# Nanobody designs against a PD-(D/E)XK nuclease family protein

The target was a PD-(D/E)XK nuclease family protein from Gammaproteobacteria.

Target sequence, possibly a single domain: FTAASRAEVPIAGRLNGRPVSGQIDRLIIEPGRIIIADFKTNDPAPGHPAEVPEAYVTQLALYRALLALIHADRPIEAWLVWT

Starting nanobody, numbered sequentially like the target: QVQLVESGGGLVQAGDSLRLSCAASGRTSSIYGMAWFRQAPGKEREFVAAIFWSSGNTYYADSVRGRFTISKDNAKNTVNLRMNSLKSEDTAIYYCAAMSLDPGSPPGLYRLRYYWGQGTQVTVSS

Here is the predicted structure of the unmutated complex.
């Protein structure tokens, strides 16, 4: 089984009884893990975790939770990346 | 580092209620929320509920929605899980998790990490 990498992957589901939808910037499926990554270009990049806006963290955490309902067979890593 | 102390597990009958508590201490400045997970024998650890610190927003797995309530204590880095209408399928080890944003390598990469408590057993008999 080889890794697959896809960009701008739609995701949809239900959390807390409400529909949730969005788009994952990068989805990487490997035999032993799944990685979701969200890329940010805003300037300045944070130098410390406390400087990261909660909205970015919340969104990616929700995408990870939705994906875990679909792909319960391996760990899901979630990354925020400033380029 | 973050330390998590869970309490409140036990043996109950179907239909009963329980309250679990979790207190976080140590280096809590990077914690953006707290969550509960559970693991039944032979199964993968599964999400139960989460609460985000700044917004106060809550999220639940479909299997527990309407029965379980997560809440936080504003002053204490403490989260509670009130579990009502318990069923035998709720039997599991319940783990508290601190949701942390950890810097990685190279600079500008941050990983959403979980730090885990020791777990507390909840057993629901019929």
């Amino acid at each position: 089984f080889t890794a697959a990498s896809r960009a701008e992957v739609p995701i949809a589901g239900r959390l807390n009884g409400r529909p949730v939808s969005g788009q994952i910037d990068r989805l990487i499926i490997e035999p032993g893990r799944i990685i979701i990554a969200d890329f940010k270009t805003n300037d300045p990049a944070p130098g410390h975790p406390a400087e990261v806006p909660e909205a970015y963290v919340t969104q990616l955490a929700l995408y990870r939770a939705l994906l875990a309902l679909i792909h319960a067979d391996r760990p899901i890593e979630a990354w925020l990346v400033w380029t | 580092q973050v330390q998590l102390v869970e309490s409140g597990g036990g043996l109950v009958q179907a239909g009963d209620s329980l309250r679990l508590s979790c207190a976080a201490s140590g280096r809590t400045s990077s914690i953006y929320g707290m969550a509960w997970f559970r693991q039944a024998p032979g199964k993968e650890r599964e999400f139960v509920a989460a609460i985000f610190w700044s917004s106060g927003n809550t999220y639940y797995a479909d299997s527990v929605r309407g029965r379980f309530t997560i809440s936080k204590d504003n002053a204490k880095n403490t989260v509670n899980l009130r579990m009502n209408s318990l069923k035998s399928e709720d039997t599991a080890i319940y783990y508290c998790a601190a949701m942390s944003l950890d810097p990685g390598s190279p600079p500008g990469l941050y990983r959403l990490r979980y730090y885990w408590g020791q777990g507390t057993q909840v057993t629901v008999s019929s």

All structures here were modelled, so every effect on binding is a prediction and not a measurement.

## 1. Tyr59Lys/Leu101Arg

Tyr59Lys/Leu101Arg was predicted to bind far worse than the starting nanobody, which remained the reference, meaning the best design so far. The binder's Tyr59, in CDR2, had rested against target Leu15 and Leu62, while Leu101, in CDR3, had touched target Pro49, Val52 and Val57. The variant could not be placed reliably on the target. Both swaps brought a positive charge to a nonpolar surface, a plausible cause, though their effects could not be separated.

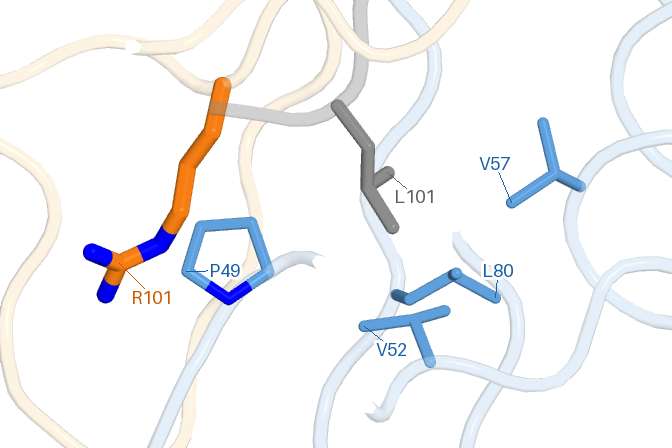
Leu101Arg near target Pro49, Val52, Val57 and Leu80, with the old side chain in gray, the new one in orange and target residues in blue. Each close-up shows one of several predicted models, with close polar atoms joined by dashes; the text follows the consensus of the predictions, so the two can differ.

## 2. Arg111Phe/Leu112Trp

For Arg111Phe/Leu112Trp, the model indicated greatly impaired binding, and both swaps were dropped. In CDR3, Arg111 had lain against target Trp79. Leu112 had nestled among target Val57, Leu60, Ala61, Ala78 and Leu80, between a helix and a strand, with its backbone hydrogen-bonded to Arg64 and Ala78. No dependable pose emerged for the variant. Tryptophan may have been too bulky for that recess, although the phenylalanine could also have contributed.

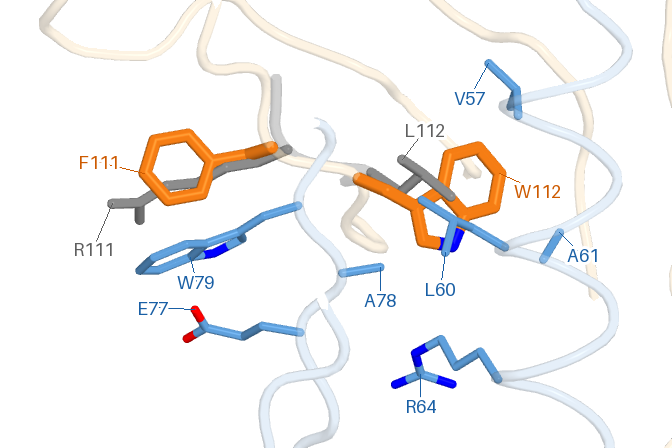
Leu112Trp and Arg111Phe with target Val57, Leu60, Ala61, Arg64 and Glu77 through Trp79.

## 3. Leu112Met/Tyr114Trp

Against the target, Leu112Met/Tyr114Trp made for a better predicted binder, and it became the reference. Met112 kept the contacts with target Leu60 and Ala61 and both the packing and the backbone bond with Ala78, but gave up Val57, Leu80 and the bond to Arg64. Trp114, also in CDR3, lay against target Arg64 as the tyrosine had.

Elsewhere, binder Tyr32 reached target Pro49 and the backbone of Glu54, and Asn57 bonded to Glu54. The backbones of binder Ser54 and Ser55 released Glu54, and Phe52 left target Thr58. Flexible methionine may have fitted the recess more easily, or the broader indole may have covered the arginine better; neither swap was tested alone.

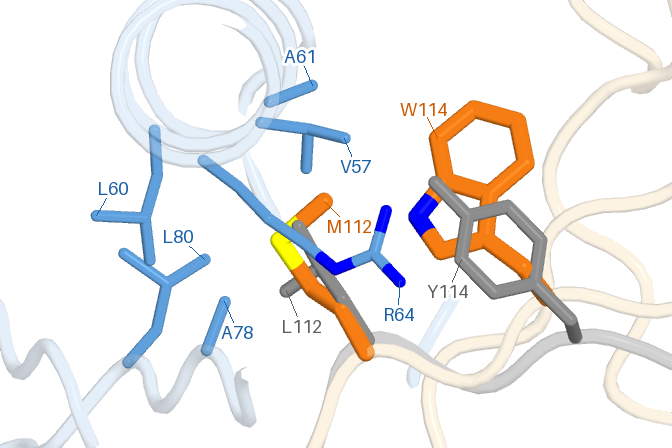
Leu112Met and Tyr114Trp with target Val57, Leu60, Ala61, Arg64, Ala78 and Leu80.

## 4. Leu101Tyr

In the Leu101Tyr variant, predicted recognition of the target was far poorer than in the reference, so leucine stayed. It had touched target Val52 and Val57, whereas the tyrosine design found no convincing position on the target. This swap came alone, so the loss belonged to position 101. The small nonpolar patch probably could not accommodate a rigid ring with a polar tip.

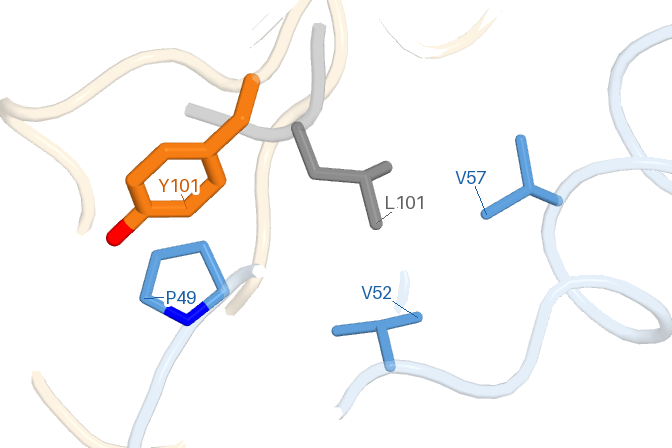
Leu101Tyr beside target Pro49, Val52 and Val57.

## 5. Phe52Ser

Phe52Ser, compared with the reference, came out worse in predicted binding and was not kept. In CDR2, the phenylalanine had leaned on target Glu54, and serine replaced that packing with a hydrogen bond. Binder Tyr59 also bonded to Glu54, while Met99 met target Val57 and Leu109 met Val81. These additions did not compensate. A likely reading was that the ring buried useful surface, whereas an exposed hydrogen bond had to compete with water.

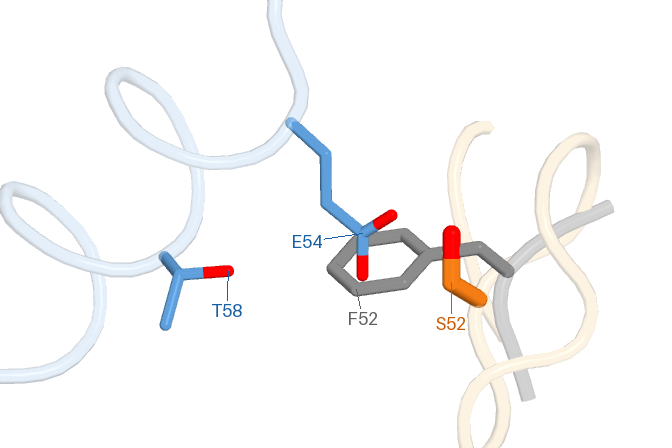
Phe52Ser with target Glu54 and Thr58.

## 6. Leu109Arg/Tyr110Asn

The model's verdict on Leu109Arg/Tyr110Asn was severely impaired binding, and the reference stood. Both residues belonged to the CDR3 stretch running along the target's strand. Leu109 had touched target Trp79. Tyr110 had sat among Pro46, His48, Pro49, Val52 and Trp82, hydrogen-bonding to the backbones of Pro46 and His48 and pairing its own backbone with Leu80. The variant's placement was uncertain. Asparagine could hardly have filled the ring's space, and arginine added charge at a nonpolar contact, so either might have been responsible.

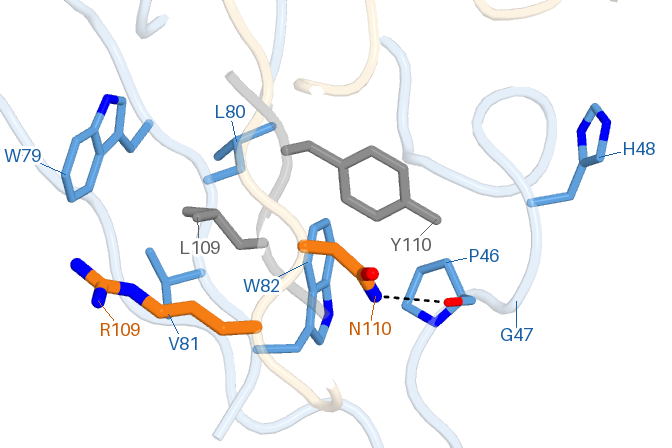
Tyr110Asn and Leu109Arg with target Pro46 through His48 and Trp79 through Trp82.

## 7. Tyr110Phe

Tyr110Phe made for an essentially unchanged predicted binder, and the reference kept its tyrosine. Phenylalanine preserved the ring's packing and the backbone pairing with target Leu80, losing only the hydrogen bonds to Pro46 and His48. This suggested that the ring did most of the work, with the hydroxyl's bonds perhaps just repaying the cost of removing it from water.

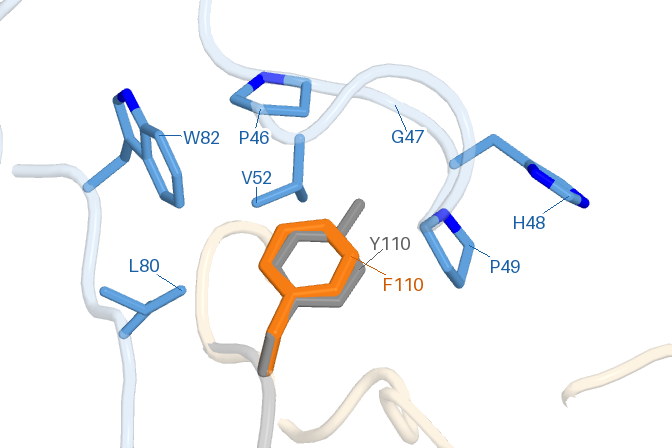
Tyr110Phe among target Pro46 through Pro49, Val52, Leu80 and Trp82.

## 8. Phe52Lys/Gly108Glu

With Phe52Lys/Gly108Glu, modelled recognition of the target was poorer than in the reference, and neither swap was retained. Lys52 traded packing on target Glu54 for a salt bridge. Glu108, in CDR3, kept glycine's backbone bond with target Trp82 and added contacts with Ala45 and Trp82.

Binder Tyr32, Ser55 and Asn57 each lost an interaction with Glu54, although Tyr59 gained one and Met99 reached target Val57. The salt bridge may simply have displaced other partners of the glutamate. As in design 5, a polar replacement for Phe52 accompanied a decline, but here Glu108 could have shared the blame.

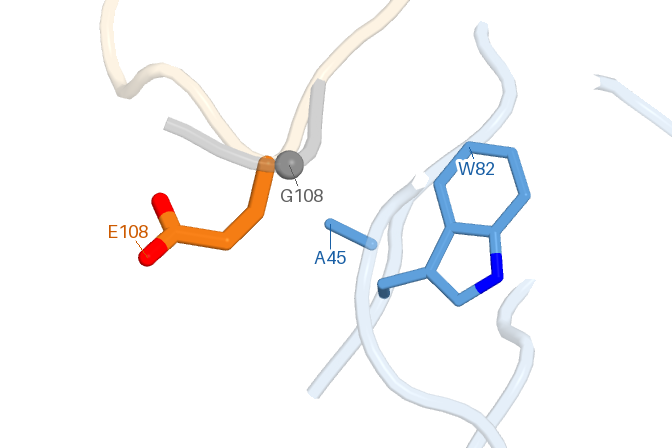
Gly108Glu beside target Ala45 and Trp82.

## 9. Ser55Gly/Leu109Asn

Set against the reference, Ser55Gly/Leu109Asn was predicted to bind far worse and was discarded. Ser55, in CDR2, had hydrogen-bonded to target Glu54, and Leu109 had rested on Trp79. The model gave no trustworthy arrangement for the new complex. Glycine removed a hydroxyl and may have loosened its loop, while asparagine put a polar amide against a nonpolar surface. Either could explain the result.

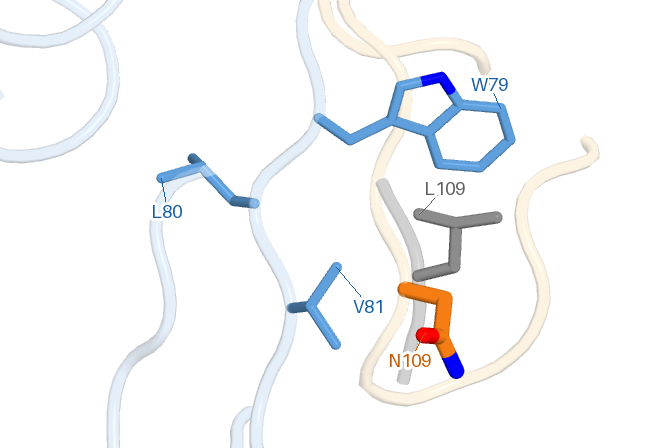
Leu109Asn with target Trp79, Leu80 and Val81.

## 10. Leu101Tyr/Tyr110Arg

The computed outcome for Leu101Tyr/Tyr110Arg was greatly impaired binding, leaving the reference unchanged. The swaps replaced the leucine against target Val52 and Val57 and the ring lodged between the Pro46 loop and Trp82, and no reliable pose resulted. Leu101Tyr had been this damaging by itself in design 4, so little could be learned about Arg110, beyond the absence of any rescue.

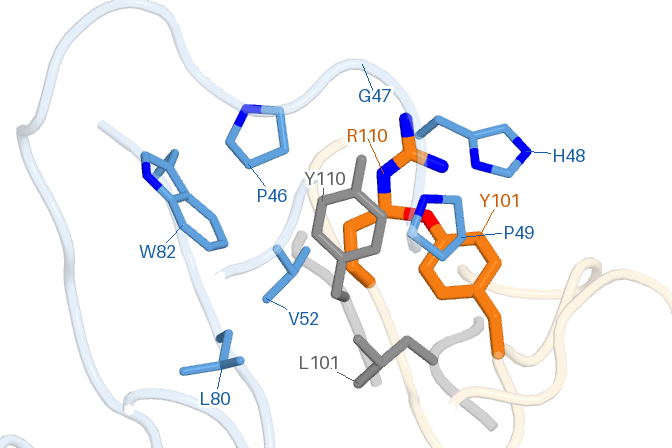
Tyr110Arg and Leu101Tyr laid onto the earlier design's pose, with target Pro46 through Pro49, Val52, Leu80 and Trp82.

## 11. Tyr32Leu/Ser55Ala

Against the target, Tyr32Leu/Ser55Ala made for a far worse predicted binder and was set aside. Tyr32, in CDR1, had spread across target Pro49, Val52, Glu54 and Val57 and hydrogen-bonded to the backbones of Val52 and Glu54. Ser55 had supplied another bond to Glu54. The variant had no well-defined binding position. Both swaps removed hydroxyls, and leucine also had less reach than tyrosine, so together they probably undermined the hold around Glu54.

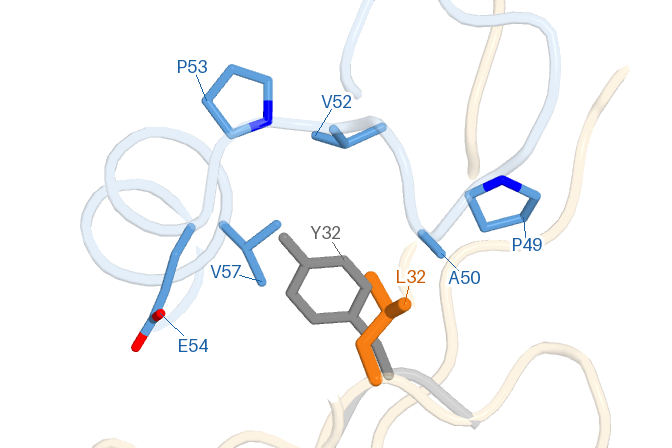
Tyr32Leu with target Pro49, Ala50, Val52 through Glu54 and Val57.

## 12. Leu101Met/Leu109Ile

In the Leu101Met/Leu109Ile variant, predicted recognition of the target improved, and this design became the reference. Met101 kept target Val57 and exchanged Val52 for Leu80. Ile109 shifted from target Trp79 to Val81, and binder Met99 gained contact with Val57. Both swaps preserved nonpolar character while changing shape. Methionine's flexibility may have allowed a closer fit, and isoleucine's branching may have favored an extended backbone alongside the target strand, but the gain belonged to the pair.

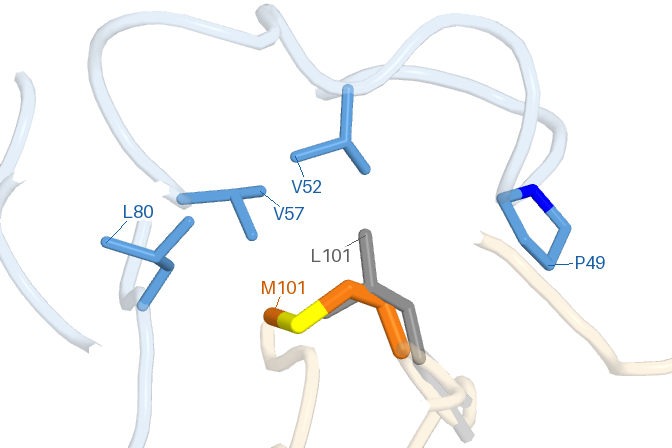
Leu101Met with target Pro49, Val52, Val57 and Leu80.

## 13. Tyr32Asn/Met112Leu

Tyr32Asn/Met112Leu, compared with the new reference, was far worse in predicted binding and was not adopted. Asn32 only grazed target Pro49, Val52 and Val57, without tyrosine's hydrogen bonds. Leu112 retained Leu60, Ala61 and Ala78 but lost Val57. Binder Trp114 also left target Arg64, while Ser30 gained Pro49 and Met101 gained Val52. Since leucine at 112 had supported a pose in the starting nanobody, losing Tyr32 seemed the likelier main cause, though this was not isolated.

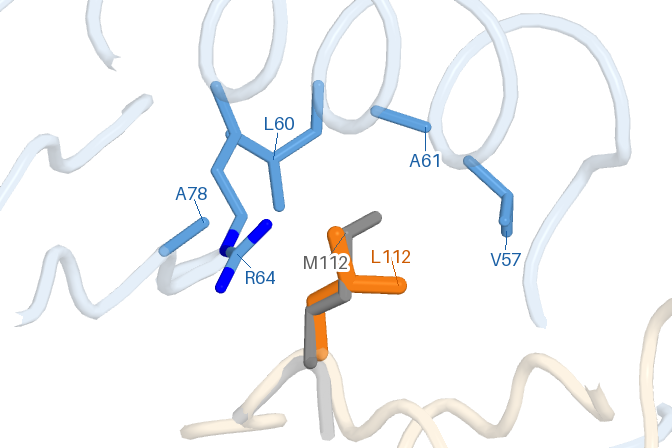
Met112Leu with target Val57, Leu60, Ala61, Arg64 and Ala78.

## 14. Asn57Tyr/Arg111Val

For Asn57Tyr/Arg111Val, the model pointed to much weaker binding, and the reference was retained. In CDR2, Asn57 had bonded to target Glu54; tyrosine instead packed against and bonded to target Arg18. Val111 still touched Trp79, as arginine had.

Binder Tyr32 lost its bond to Glu54 and gained one to Pro49, Phe52 moved from Glu54 to Thr58, and Ser30 met Pro49. Framework Phe47 lost its backbone bond to target Asn16. The retreat from Glu54 suggested that the larger residue at 57 had disturbed CDR2, although a cost from valine could not be excluded.

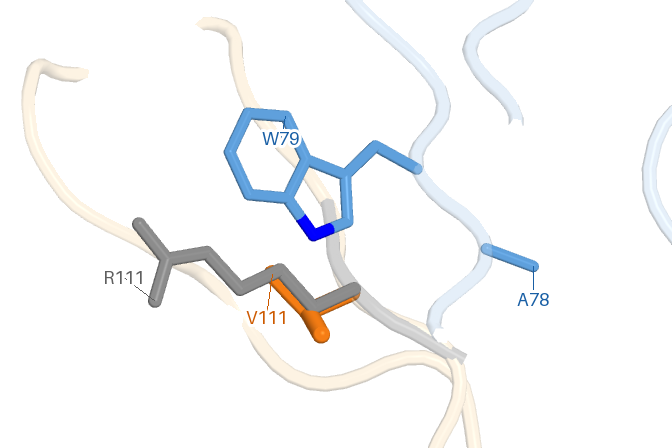
Arg111Val beside target Ala78 and Trp79.

## 15. Met101Leu/Ile109Thr

Met101Leu/Ile109Thr made for a far worse predicted binder, so Met101 and Ile109 stayed. Leu101 returned to target Val52 and Val57, giving up Leu80, and Thr109 touched Trp79 in place of Val81. Binder Arg111 gained packing and a salt bridge with target Glu77, without rescuing the design. The contacts did not readily explain so large a drop. Leucine at 101 had been workable earlier, which cast suspicion on the smaller, more polar threonine.

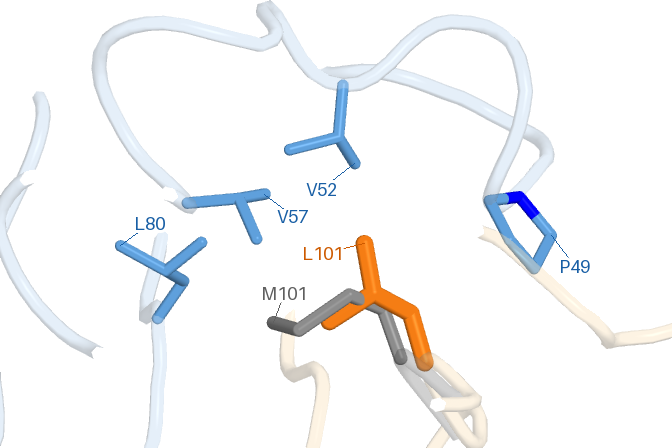
Met101Leu with target Pro49, Val52, Val57 and Leu80.

## 16. Arg111Ile

In the Arg111Ile variant, predicted recognition of the target was better than in the reference, which it replaced. Isoleucine lay against target Trp79 just as arginine had. Framework Glu44 gained contact with target Leu69, binder Met101 moved from Val57 and Leu80 to Pro49 and Val52, and Pro103 left Pro49.

This single swap earned the credit, perhaps by offering the indole a compact nonpolar partner that suited a strand. Phenylalanine and valine here had appeared only in paired designs that fared badly, so the result did not establish that any hydrophobic residue would serve.

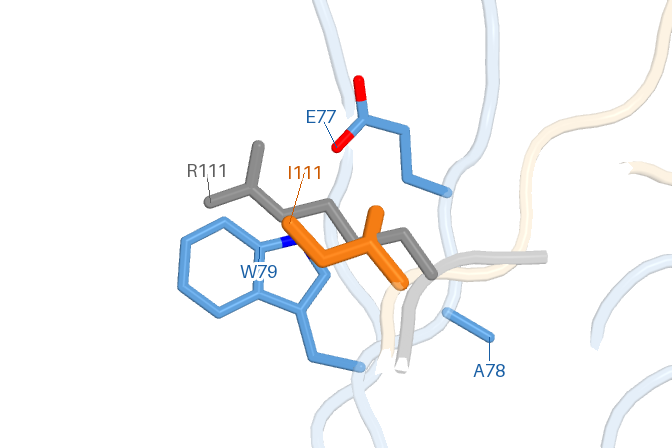
Arg111Ile with target Glu77, Ala78 and Trp79.

## 17. Gly108Ala/Arg113Ala

Gly108Ala/Arg113Ala was predicted to bind far worse than the reference and was not carried forward. Ala108 kept the backbone bond with target Trp82 and added packing there. Arg113, in CDR3, had lain against target Glu77 and formed a salt bridge with it, whereas alanine made no lasting contact.

Binder Glu44, Phe47 and Asn57 lost their links to target Leu69, Asn16 and Glu54, respectively, while Tyr32 bonded to Pro49 and Phe52 reached Thr58 and Ala61. Losing the salt bridge was a plausible cause. However, both designs that replaced Gly108 declined, so glycine's conformational freedom may also have mattered.

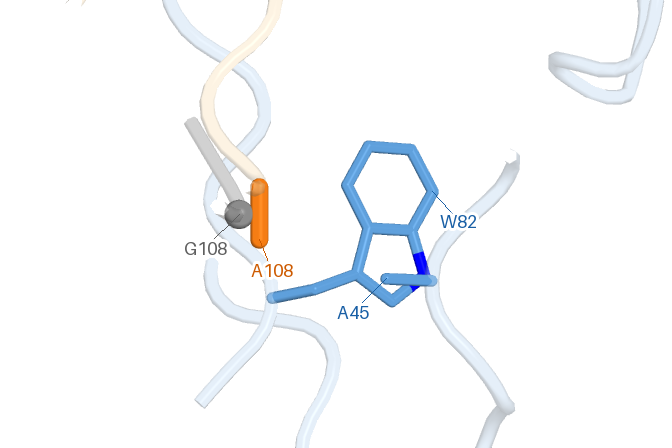
Gly108Ala beside target Ala45 and Trp82.

## The resulting nanobody

Design 16 was the best overall, carrying Leu101Met/Leu109Ile/Arg111Ile/Leu112Met/Tyr114Trp, all in CDR3. It was predicted to bind far better than the starting nanobody, with a confidently modelled interface.

Final sequence: QVQLVESGGGLVQAGDSLRLSCAASGRTSSIYGMAWFRQAPGKEREFVAAIFWSSGNTYYADSVRGRFTISKDNAKNTVNLRMNSLKSEDTAIYYCAAMSMDPGSPPGIYIMRWYWGQGTQVTVSS

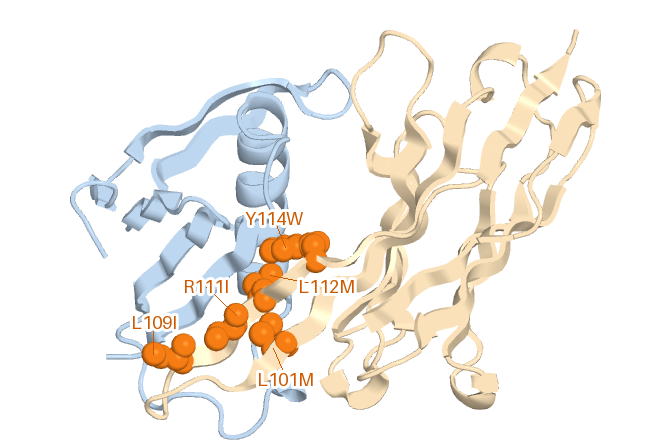
The whole final complex, with the target in pale blue, the binder in pale orange and side chains differing from the start as orange spheres.

## What this target wants from a binder

The predictions favored a CDR3 paired with the target's strand, through backbone bonds from binder positions 108, 110 and 112 to Trp82, Leu80 and Ala78. Along it, they favored glycine at 108, isoleucines at 109 and 111 against target Val81 and Trp79, and tyrosine or phenylalanine at 110 among Pro46, Pro49 and Trp82. Methionines at 101 and 112 suited the nonpolar surfaces near target Val52 and Leu60, with Arg113 facing Glu77 and Trp114 covering Arg64. The evidence at 52, 101, 110 and 111 included single swaps; the other preferences rested on pairs.

The models also favored keeping binder Tyr32, Phe52, Ser55 and Asn57 gathered around target Glu54. They argued against tyrosine at 101 and serine at 52 and, less directly, against tryptophan at 112, polar residues at 109 and removal of the rings at 32 or 110. New hydrogen bonds and salt bridges did not rescue designs that gave up well-fitted packing.